# Reading the interface between a minibinder and SixA

The target is the phosphohistidine phosphatase SixA from Candidatus Marinimicrobia: MNLVLMRHGLAEPRGRHHDSDSDRNLTEEGRQKLLQFIPLIHPWFPKPDKMFTSPAMRTRQTAMILCDIFHVSRDAIQADPLVLDGSAGEIISWLAGMDLPSCLWIVGHQPTLGQLLSVLIGLDVFRGFHMSPGDCALVSFQDIPEIHKGHLLSYVSPRLLDMLITQGG

The starting minibinder has 73 residues: MKVTIKLEESEDSVRLTILAIGKFKGGSENDRAAKVWVLNAPKSMAPLLNRVKDKLAEELAEEHKDYLNGKEQ

Modelled complex:
């Protein structure tokens, strides 16, 4: 199966809102960058069969943009608190307990995703992988996600795609 | 910082892999992290990926320089 780990797009800083951190929206810049980026990642990332987000609005908003661009129903989006701050072990156990599709996307947060990625592919650095907003990692597994059993097939950032475009001339 | 860069060509494709492991500016006491890029493309894109590789390497070097400057304080 294929697992894609994606950090949500650029979001508002914590402001003066009475709302919790979970209510921070994508910025307009963050939205526009995703609208430019996501249509270009198709050569390296399969479209989602199912998507998990955290309860945070910025992850749901990112997932909704993915659905629109990939022509996938928004009913494929499901929120879970583990995507916000679960340990790698907790997330792997959670995934092992479900009926996984061919391609699952998780739209989440740092440091959770970078730590999960490092454990899945067996490169355990203390902080895990640094992931910028919009970064996508494709990890393949022979069966289900397991510690050290993932193969990192693609890692693409919005910055990398900008370079491909500007250097492509 | 330790940086591994591979640009591997086959008959019809090219694979760019960049892996950087080290401490980055603004981190905590046990601040070691990784940055990575992995991209497969048609072989015709090899010159383009080589230029992108050079740009990414430059950005990593600049980031490491900023870390060293912060460490001296």
């Amino acid at each position: 199966m294929n697992l894609v780990l994606m950090r949500h797009g650029l979001a508002e800083p914590r402001g003066r809102h009475h709302d919790s951190d979970s209510d921070r929206n994508l910025t307009e810049e963050g939205r526009q960058k995703l609208l430019q980026f996501i249509p270009l990642i198709h050569p390296w990332f399969p479209k989602p069969d199912k998507m998990f987000t955290s309860p945070a609005m910025r992850t749901r908003q990112t997932a909704m943009i993915l659905c629109d661009i990939f022509h996938v129903s928004r009913d494929a989006i499901q929120a879970d608190p583990l995507v916000l701050d679960g340990s790698a072990g907790e997330i792997i156990s959670w995934l092992a307990g479900m009926d996984l599709p061919s391609c699952l996307w998780i739209v989440g947060h740092q440091p959770t995703l970078g730590q999960l990625l490092s454990v899945l592919i067996g490169l355990d650095v203390f902080r895990g992988f640094h992931m910028s907003p919009g970064d996508c990692a494709l990890v393949s597994f022979q069966d289900i996600p397991e510690i050290h059993k993932g193969h990192l097939l693609s890692y693409v950032s919005p910055r990398l795609l900008d370079m491909l475009i500007t250097q492509g001339g | 910082m330790k940086v591994t860069i591979k640009l591997e060509e086959s008959e019809d494709s090219v694979r760019l892999t960049i892996l950087a492991i080290g401490k980055f500016k603004g981190g905590s006491e046990n601040d070691r992290a990784a940055k990575v890029w992995v991209l497969n493309a048609p072989k015709s894109m090899a010159p383009l990926l080589n230029r992108v590789k050079d740009k990414l390497a430059e950005e990593l070097a600049e980031e490491h320089k900023d870390y060293l400057n912060g460490k001296e304080q």

The binder's third strand runs across the site, pairing through its backbone with target R127, G128, H130 and Y155. Alongside it, the binder's first helix lies against the target helix carrying R159, M163, L164 and Q167. All structures and binding effects here come from a computer model rather than from measurement. Each variant is built on the best design so far, the parent, and compared with it.

## 1. D31I and V38E

Given D31I and V38E, the model expects greatly diminished binding. In the parent, the binder's loop residue D31 forms a salt bridge with target R127, while V38, on the third strand, rests against target L152, L153 and S154. The variant cannot be placed reliably. Removing an ion pair and pushing a carboxylate against leucines could each be costly, and we cannot separate the two. Neither mutation is kept.

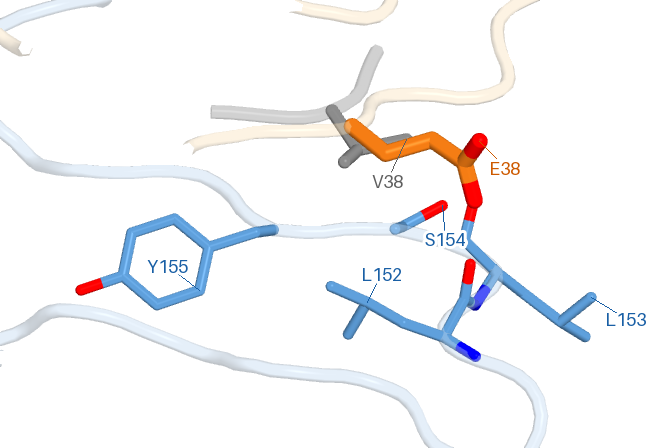
V38E beside target L152, L153, S154 and Y155, with the old side chain gray, the new one orange and target residues blue. Throughout, dashed lines are the polar contacts of just the one model drawn; some don't hold up in repeat predictions, and the text doesn't count them.

## 2. K35L

Assuming the binder acquires K35L, the complex is predicted to be far less stable. K35 lies on the third strand against target H130, and with leucine the model finds no convincing arrangement. That contact alone hardly explains so large an effect, though a branched hydrocarbon may suit these surroundings less than a long, flexible amine. K35 stays.

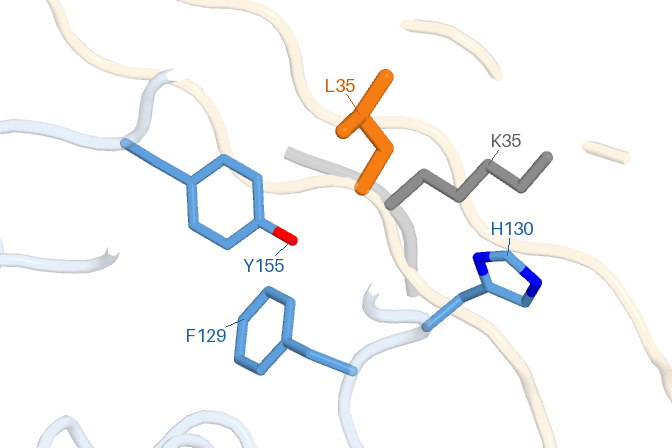
K35L near target F129, H130 and Y155, with the variant laid onto the earlier design's pose.

## 3. L39M

Once L39M is adopted, the binder is expected to hold the target about as before. This third-strand position keeps its contact with target W44 and trades L164 for V156, while binder W37 exchanges target L160 for Y155. Methionine seems to be a fair hydrophobic substitute that rearranges the packing without improving it. The parent keeps leucine.

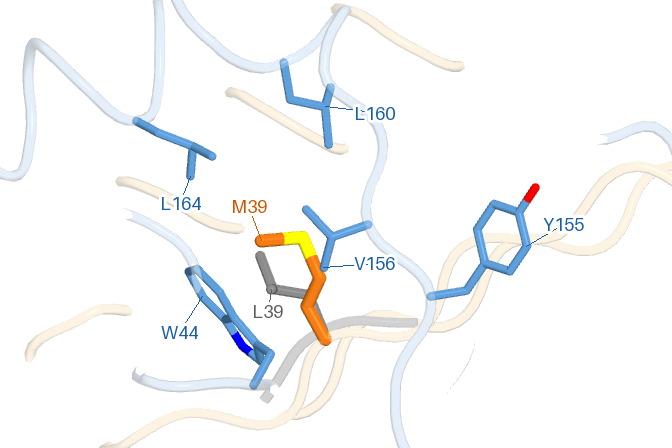
L39M among target W44, Y155, V156, L160 and L164.

## 4. W37Y

For W37Y, predicted affinity is severely compromised. The parent's tryptophan, on the third strand, lies against target L160 and hydrogen-bonds to S157; the tyrosine variant has no dependable docking. Tyrosine is also aromatic and can donate a hydrogen bond, so I suspect the indole's particular size and shape matter. W37 is retained.

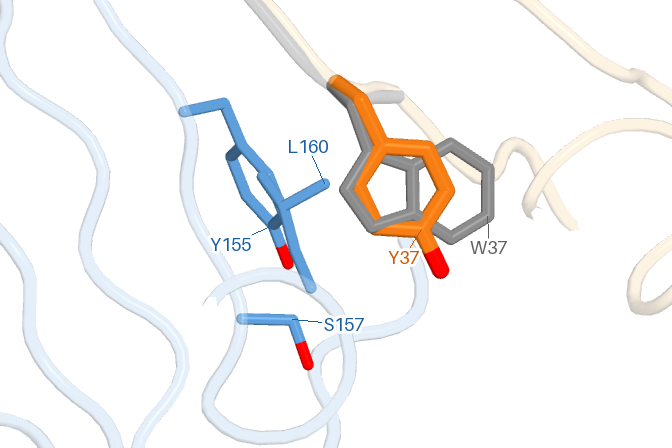
W37Y with target Y155, S157 and L160.

## 5. A33S and L48Y

If A33S and L48Y are made, binding is predicted to be better. On the third strand, A33 only grazes target G128, whereas serine hydrogen-bonds to H130. On the first helix, tyrosine keeps the leucine's contacts with target Q167 and G168 but gives up L164. Binder F24 and D31 also reach target H130 and F126, respectively, although the W37 bond to target S157 disappears.

A small hydroxyl beside a histidine makes chemical sense, as does a partly polar ring beside a glutamine, but neither can claim the gain alone. Both go into the new parent.

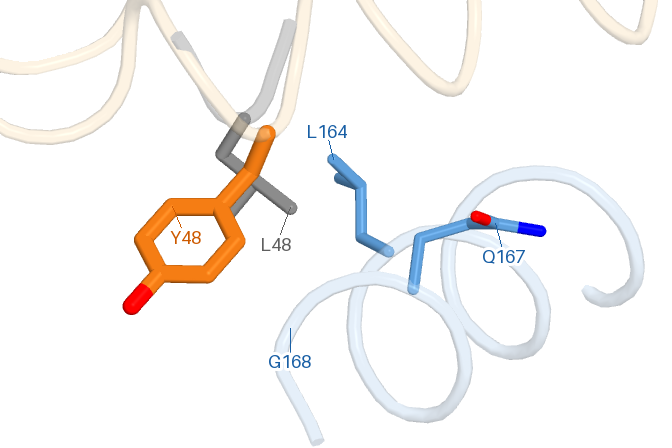
L48Y beside target L164, Q167 and G168.

## 6. L19H

Given L19H, the model expects much weaker binding. L19 sits on the binder's second strand and meets target L123, a simple leucine-to-leucine contact. With histidine, the binder's placement becomes uncertain. A polar ring probably fits this greasy spot poorly, and it might also disturb the binder's own packing. The mutation is dropped.

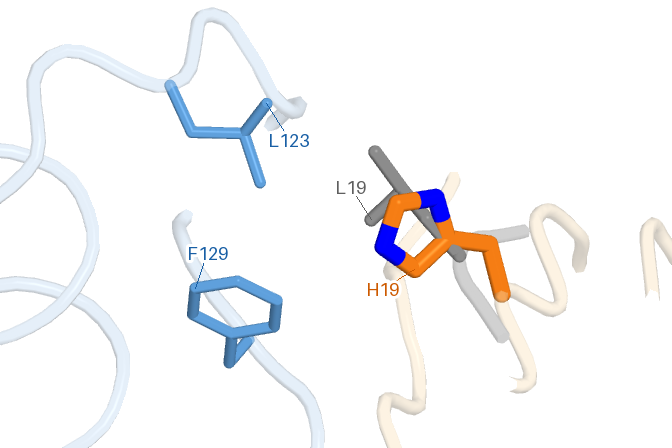
L19H near target L123 and F129.

## 7. V36L and R51K

With V36L and R51K, the modelled complex is much less stable. Leucine on the third strand meets the same target residues as valine, F129, L152 and Y155, and lysine on the helix still touches Q167. Elsewhere, binder I21 loses target L123, and binder F24 and S33 lose H130, while some contacts form farther along the strand. Leucine may nudge the strand out of position, but the contacts do not clearly account for the drop. The parent stands.

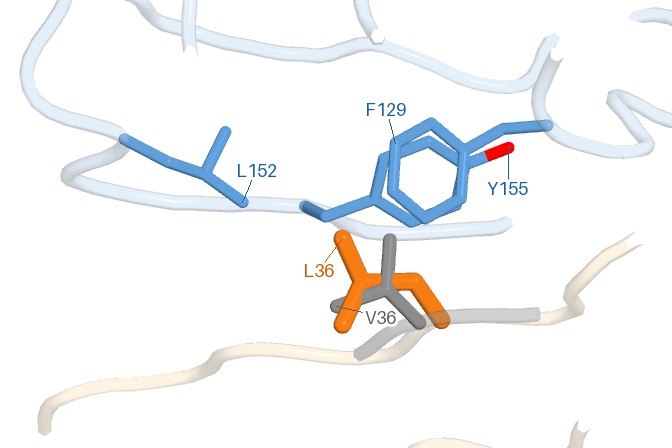
V36L against target F129, L152 and Y155.

## 8. A34M and L56R

Once A34M and L56R are introduced, the binder is predicted to bind far more loosely. A34 nestles against target V125 and F129 while its backbone pairs with G128 and H130; helix residue L56 touches target M163. No trustworthy complex emerges. Methionine could crowd the paired strands, or arginine could bring charge into a hydrophobic contact. Both are discarded.

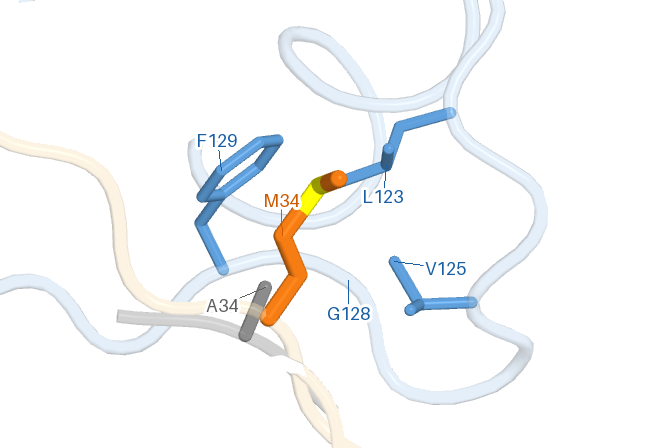
A34M near target L123, V125, G128 and F129, with the variant laid onto the earlier design's pose.

## 9. S28P

For S28P, predicted affinity is essentially unaltered. The serine, in a binder loop, only brushes target R127, and proline settles against it more fully. Binder R15 and W37 regain hydrogen bonds to the target L152 backbone and S157, respectively, while I21 loses target L123. This peripheral position apparently tolerates a rigid ring without profiting from it. S28 remains.

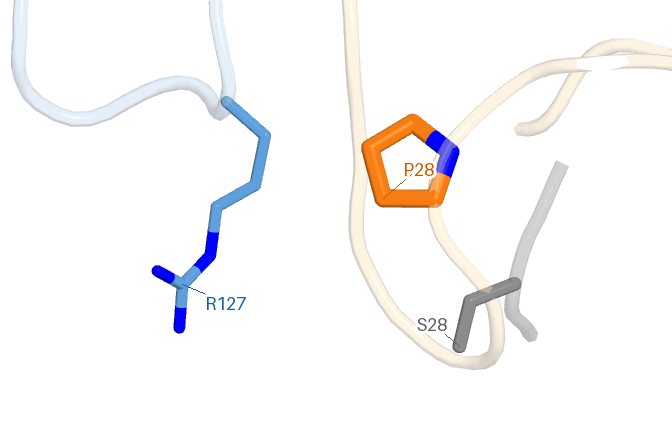
S28P beside target R127, with the old binder laid onto the new pose.

## 10. L56M

If L56M is made, binding is likely to be comparable in the model. Methionine takes over the leucine's contact with target M163, and binder W37 picks up target Y155 and S157. Either flexible hydrophobe seems adequate on this face of the helix, which still leaves open whether arginine was the problem in variant 8. The parent is unchanged.

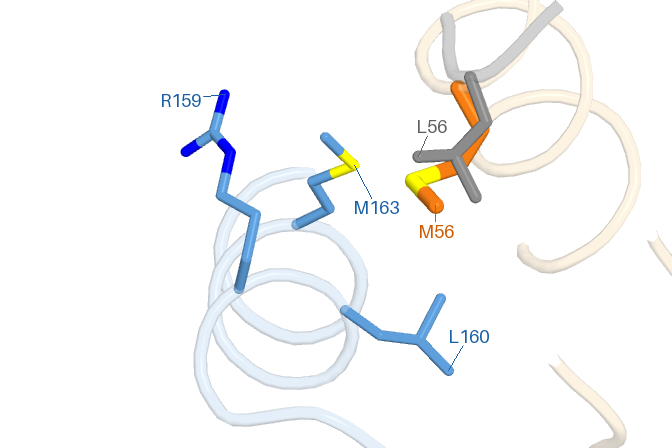
L56M with target R159, L160 and M163.

## 11. L19E and S33T

Given L19E and S33T, the model expects binding to fall sharply. The parent has L19 against target L123 and S33 hydrogen-bonded to H130, but the variant's position is unresolved. Glutamate beside leucine echoes L19H and suggests that position 19 should be nonpolar. Threonine keeps a hydroxyl and adds a methyl, whose effect we cannot isolate. Neither is carried forward.

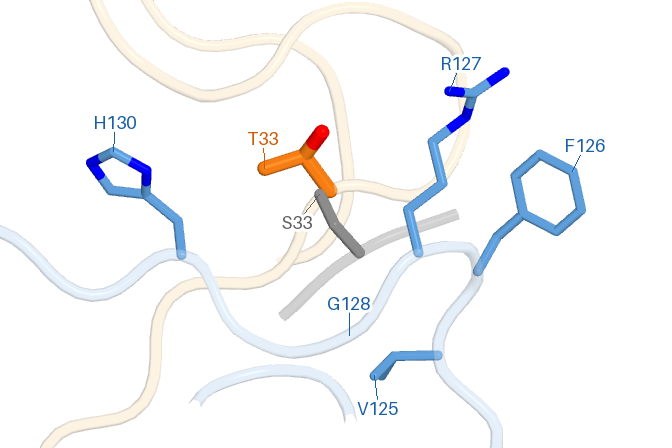
S33T near target V125, F126, R127, G128 and H130.

## 12. I21L and R32K

Assuming the binder takes on I21L and R32K, the predicted complex is far less stable. On the second strand, position 21 moves from target L123 and V125 to F126. At the start of the third, lysine keeps the backbone pairing with target R127 but loses the arginine's salt bridge and hydrogen bond to D124, as well as its backbone pairing with F126. Binder F24 and S33 also lose target H130. Conserving charge and hydrophobicity does not seem to preserve the geometry here, and the pair is set aside.

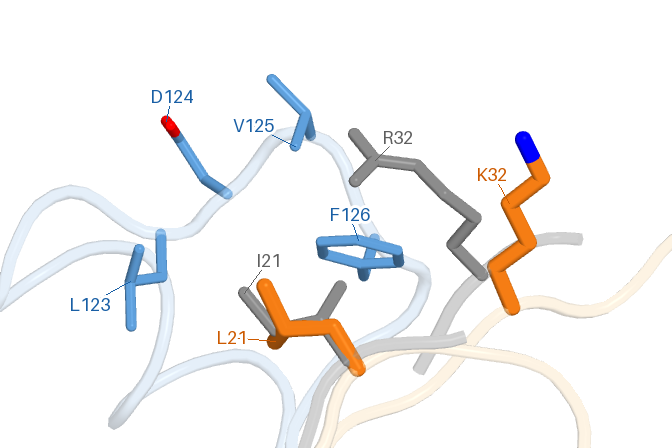
R32K and I21L with target L123, D124, V125 and F126.

## 13. V36Y

With V36Y in place, the binder is expected to hold much more loosely. Tyrosine still touches target F129 and L152 but loses Y155, and binder I21 shifts from target L123 to F126. Here the mutation acts alone. The likeliest reading is that the space suits a compact, β-branched valine and that a larger side chain displaces the strand, which would also fit variant 7. V36 stays.

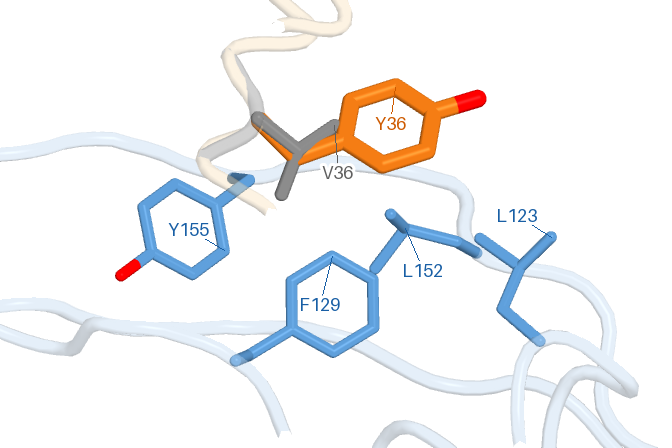
V36Y among target L123, F129, L152 and Y155.

## 14. V36L and R51W

For V36L with R51W, computed affinity is badly compromised. The parent's V36 sits among target F129, L152 and Y155, and R51 touches Q167; the variant yields no credible binding geometry. Leucine at 36 is shared with variant 7, which strengthens the suspicion against it, though a bulky indole at 51 may contribute. Neither is kept.

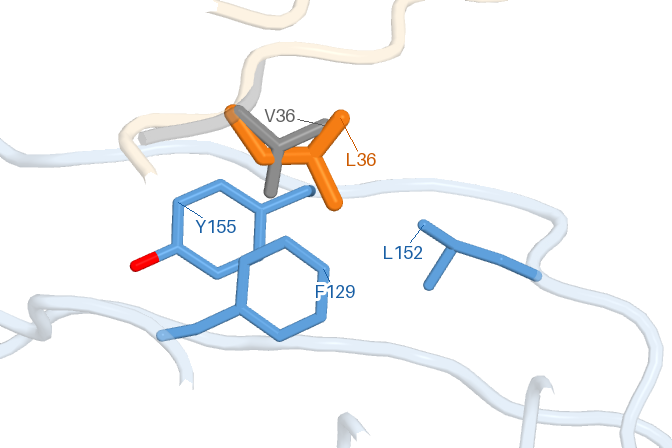
V36L near target F129, L152 and Y155.

## 15. R32A and Y48F

If R32A and Y48F are made, binding is predicted to be much poorer. Alanine retains the backbone pairing with target R127 but loses the links to D124 and F126. Phenylalanine meets target Q167 and G168 just as tyrosine does. The visible damage is at position 32, as in variant 12, pointing toward the arginine's guanidinium, but the missing tyrosine hydroxyl could matter too. The parent keeps both residues.

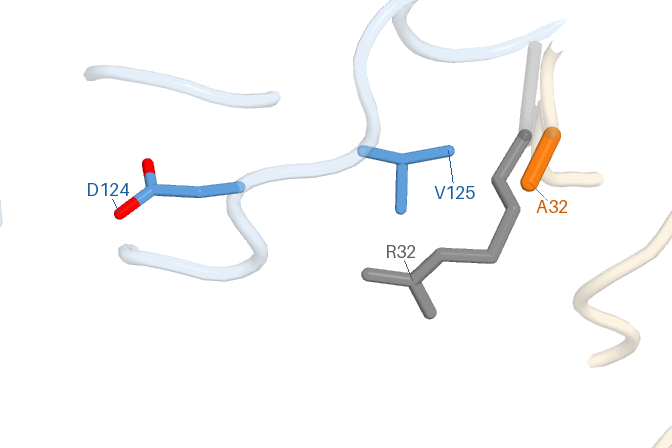
R32A near target D124 and V125.

## 16. L39F and R51Y

Given L39F and R51Y, the model expects a large loss of binding. L39 touches target W44 and R51 touches Q167 in the parent, but with both rings the model cannot settle on a complex. Phenylalanine may be too rigid for a space that accepts methionine, or tyrosine may crowd the helix contact. The pair is not adopted.

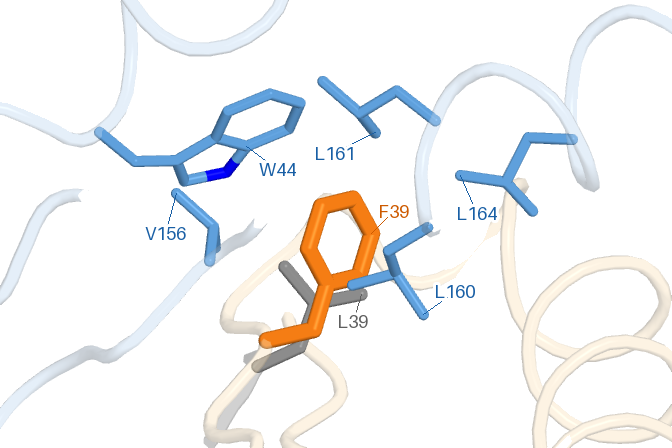
L39F among target W44, V156, L160, L161 and L164.

## 17. R51S

Assuming the binder acquires R51S, the complex is predicted to be far more stable. Serine gives up the arginine's contact with target Q167 and makes no lasting one of its own. Elsewhere, binder R15 regains the target L152 backbone, F24 moves from target H130 to R127, D31 leaves F126, and S33 gains a bond to the G128 backbone as its earlier H130 bond is lost.

The contacts do not directly explain the gain. Perhaps removing a long side chain lets the binder seat better. That would fit the lysine, tryptophan and tyrosine variants, though each carried a second mutation. R51S is kept.

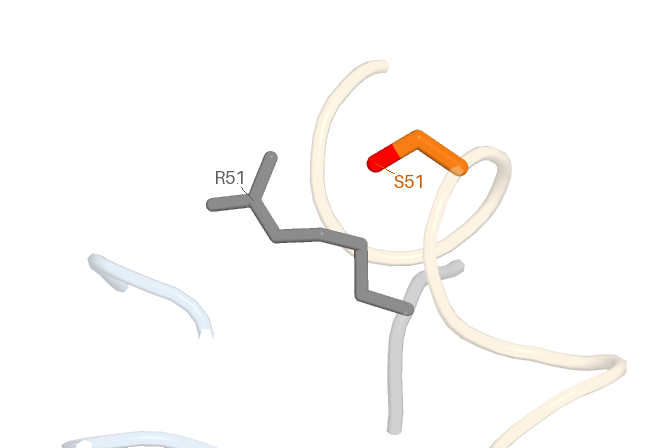
R51S, with the old binder laid onto the new pose and no target residue close enough to be drawn.

## The resulting design

The best design overall carries A33S, L48Y and R51S: MKVTIKLEESEDSVRLTILAIGKFKGGSENDRSAKVWVLNAPKSMAPYLNSVKDKLAEELAEEHKDYLNGKEQ

Its predicted binding is far better than that of the start, and the model is confident of the interface. Here binder K35 hydrogen-bonds to target S132 and forms a salt bridge with D135, which may explain the K35L result. Binder Y48 hydrogen-bonds to the target L164 backbone, while R32 no longer bridges to D124.

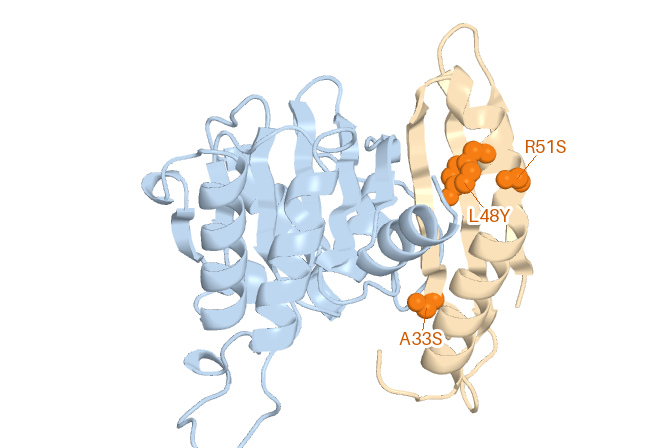
The whole final complex, with the target pale blue, the binder pale orange and side chains that differ from the start as orange spheres.

## What this target wants from a binder

The predictions favor a strand whose backbone pairs with target R127, G128, H130 and Y155. Single mutations give the firmest guidance on binder side chains: lysine at 35 near target H130 and D135, compact valine at 36 against F129 and Y155, tryptophan at 37 across Y155 and the target helix, and a nonpolar residue at 19 near L123. Leucine or methionine serves at 39 and 56, and position 51 does best as a small serine.

Paired mutations give softer support for aspartate at 31 facing target R127, arginine at 32, serine at 33, alanine at 34, valine at 38 and tyrosine at 48. The predictions argue against crowding the paired strand, putting polar groups against the target's leucines, and assuming that a similar side chain, or an extra contact, will preserve or improve the fit.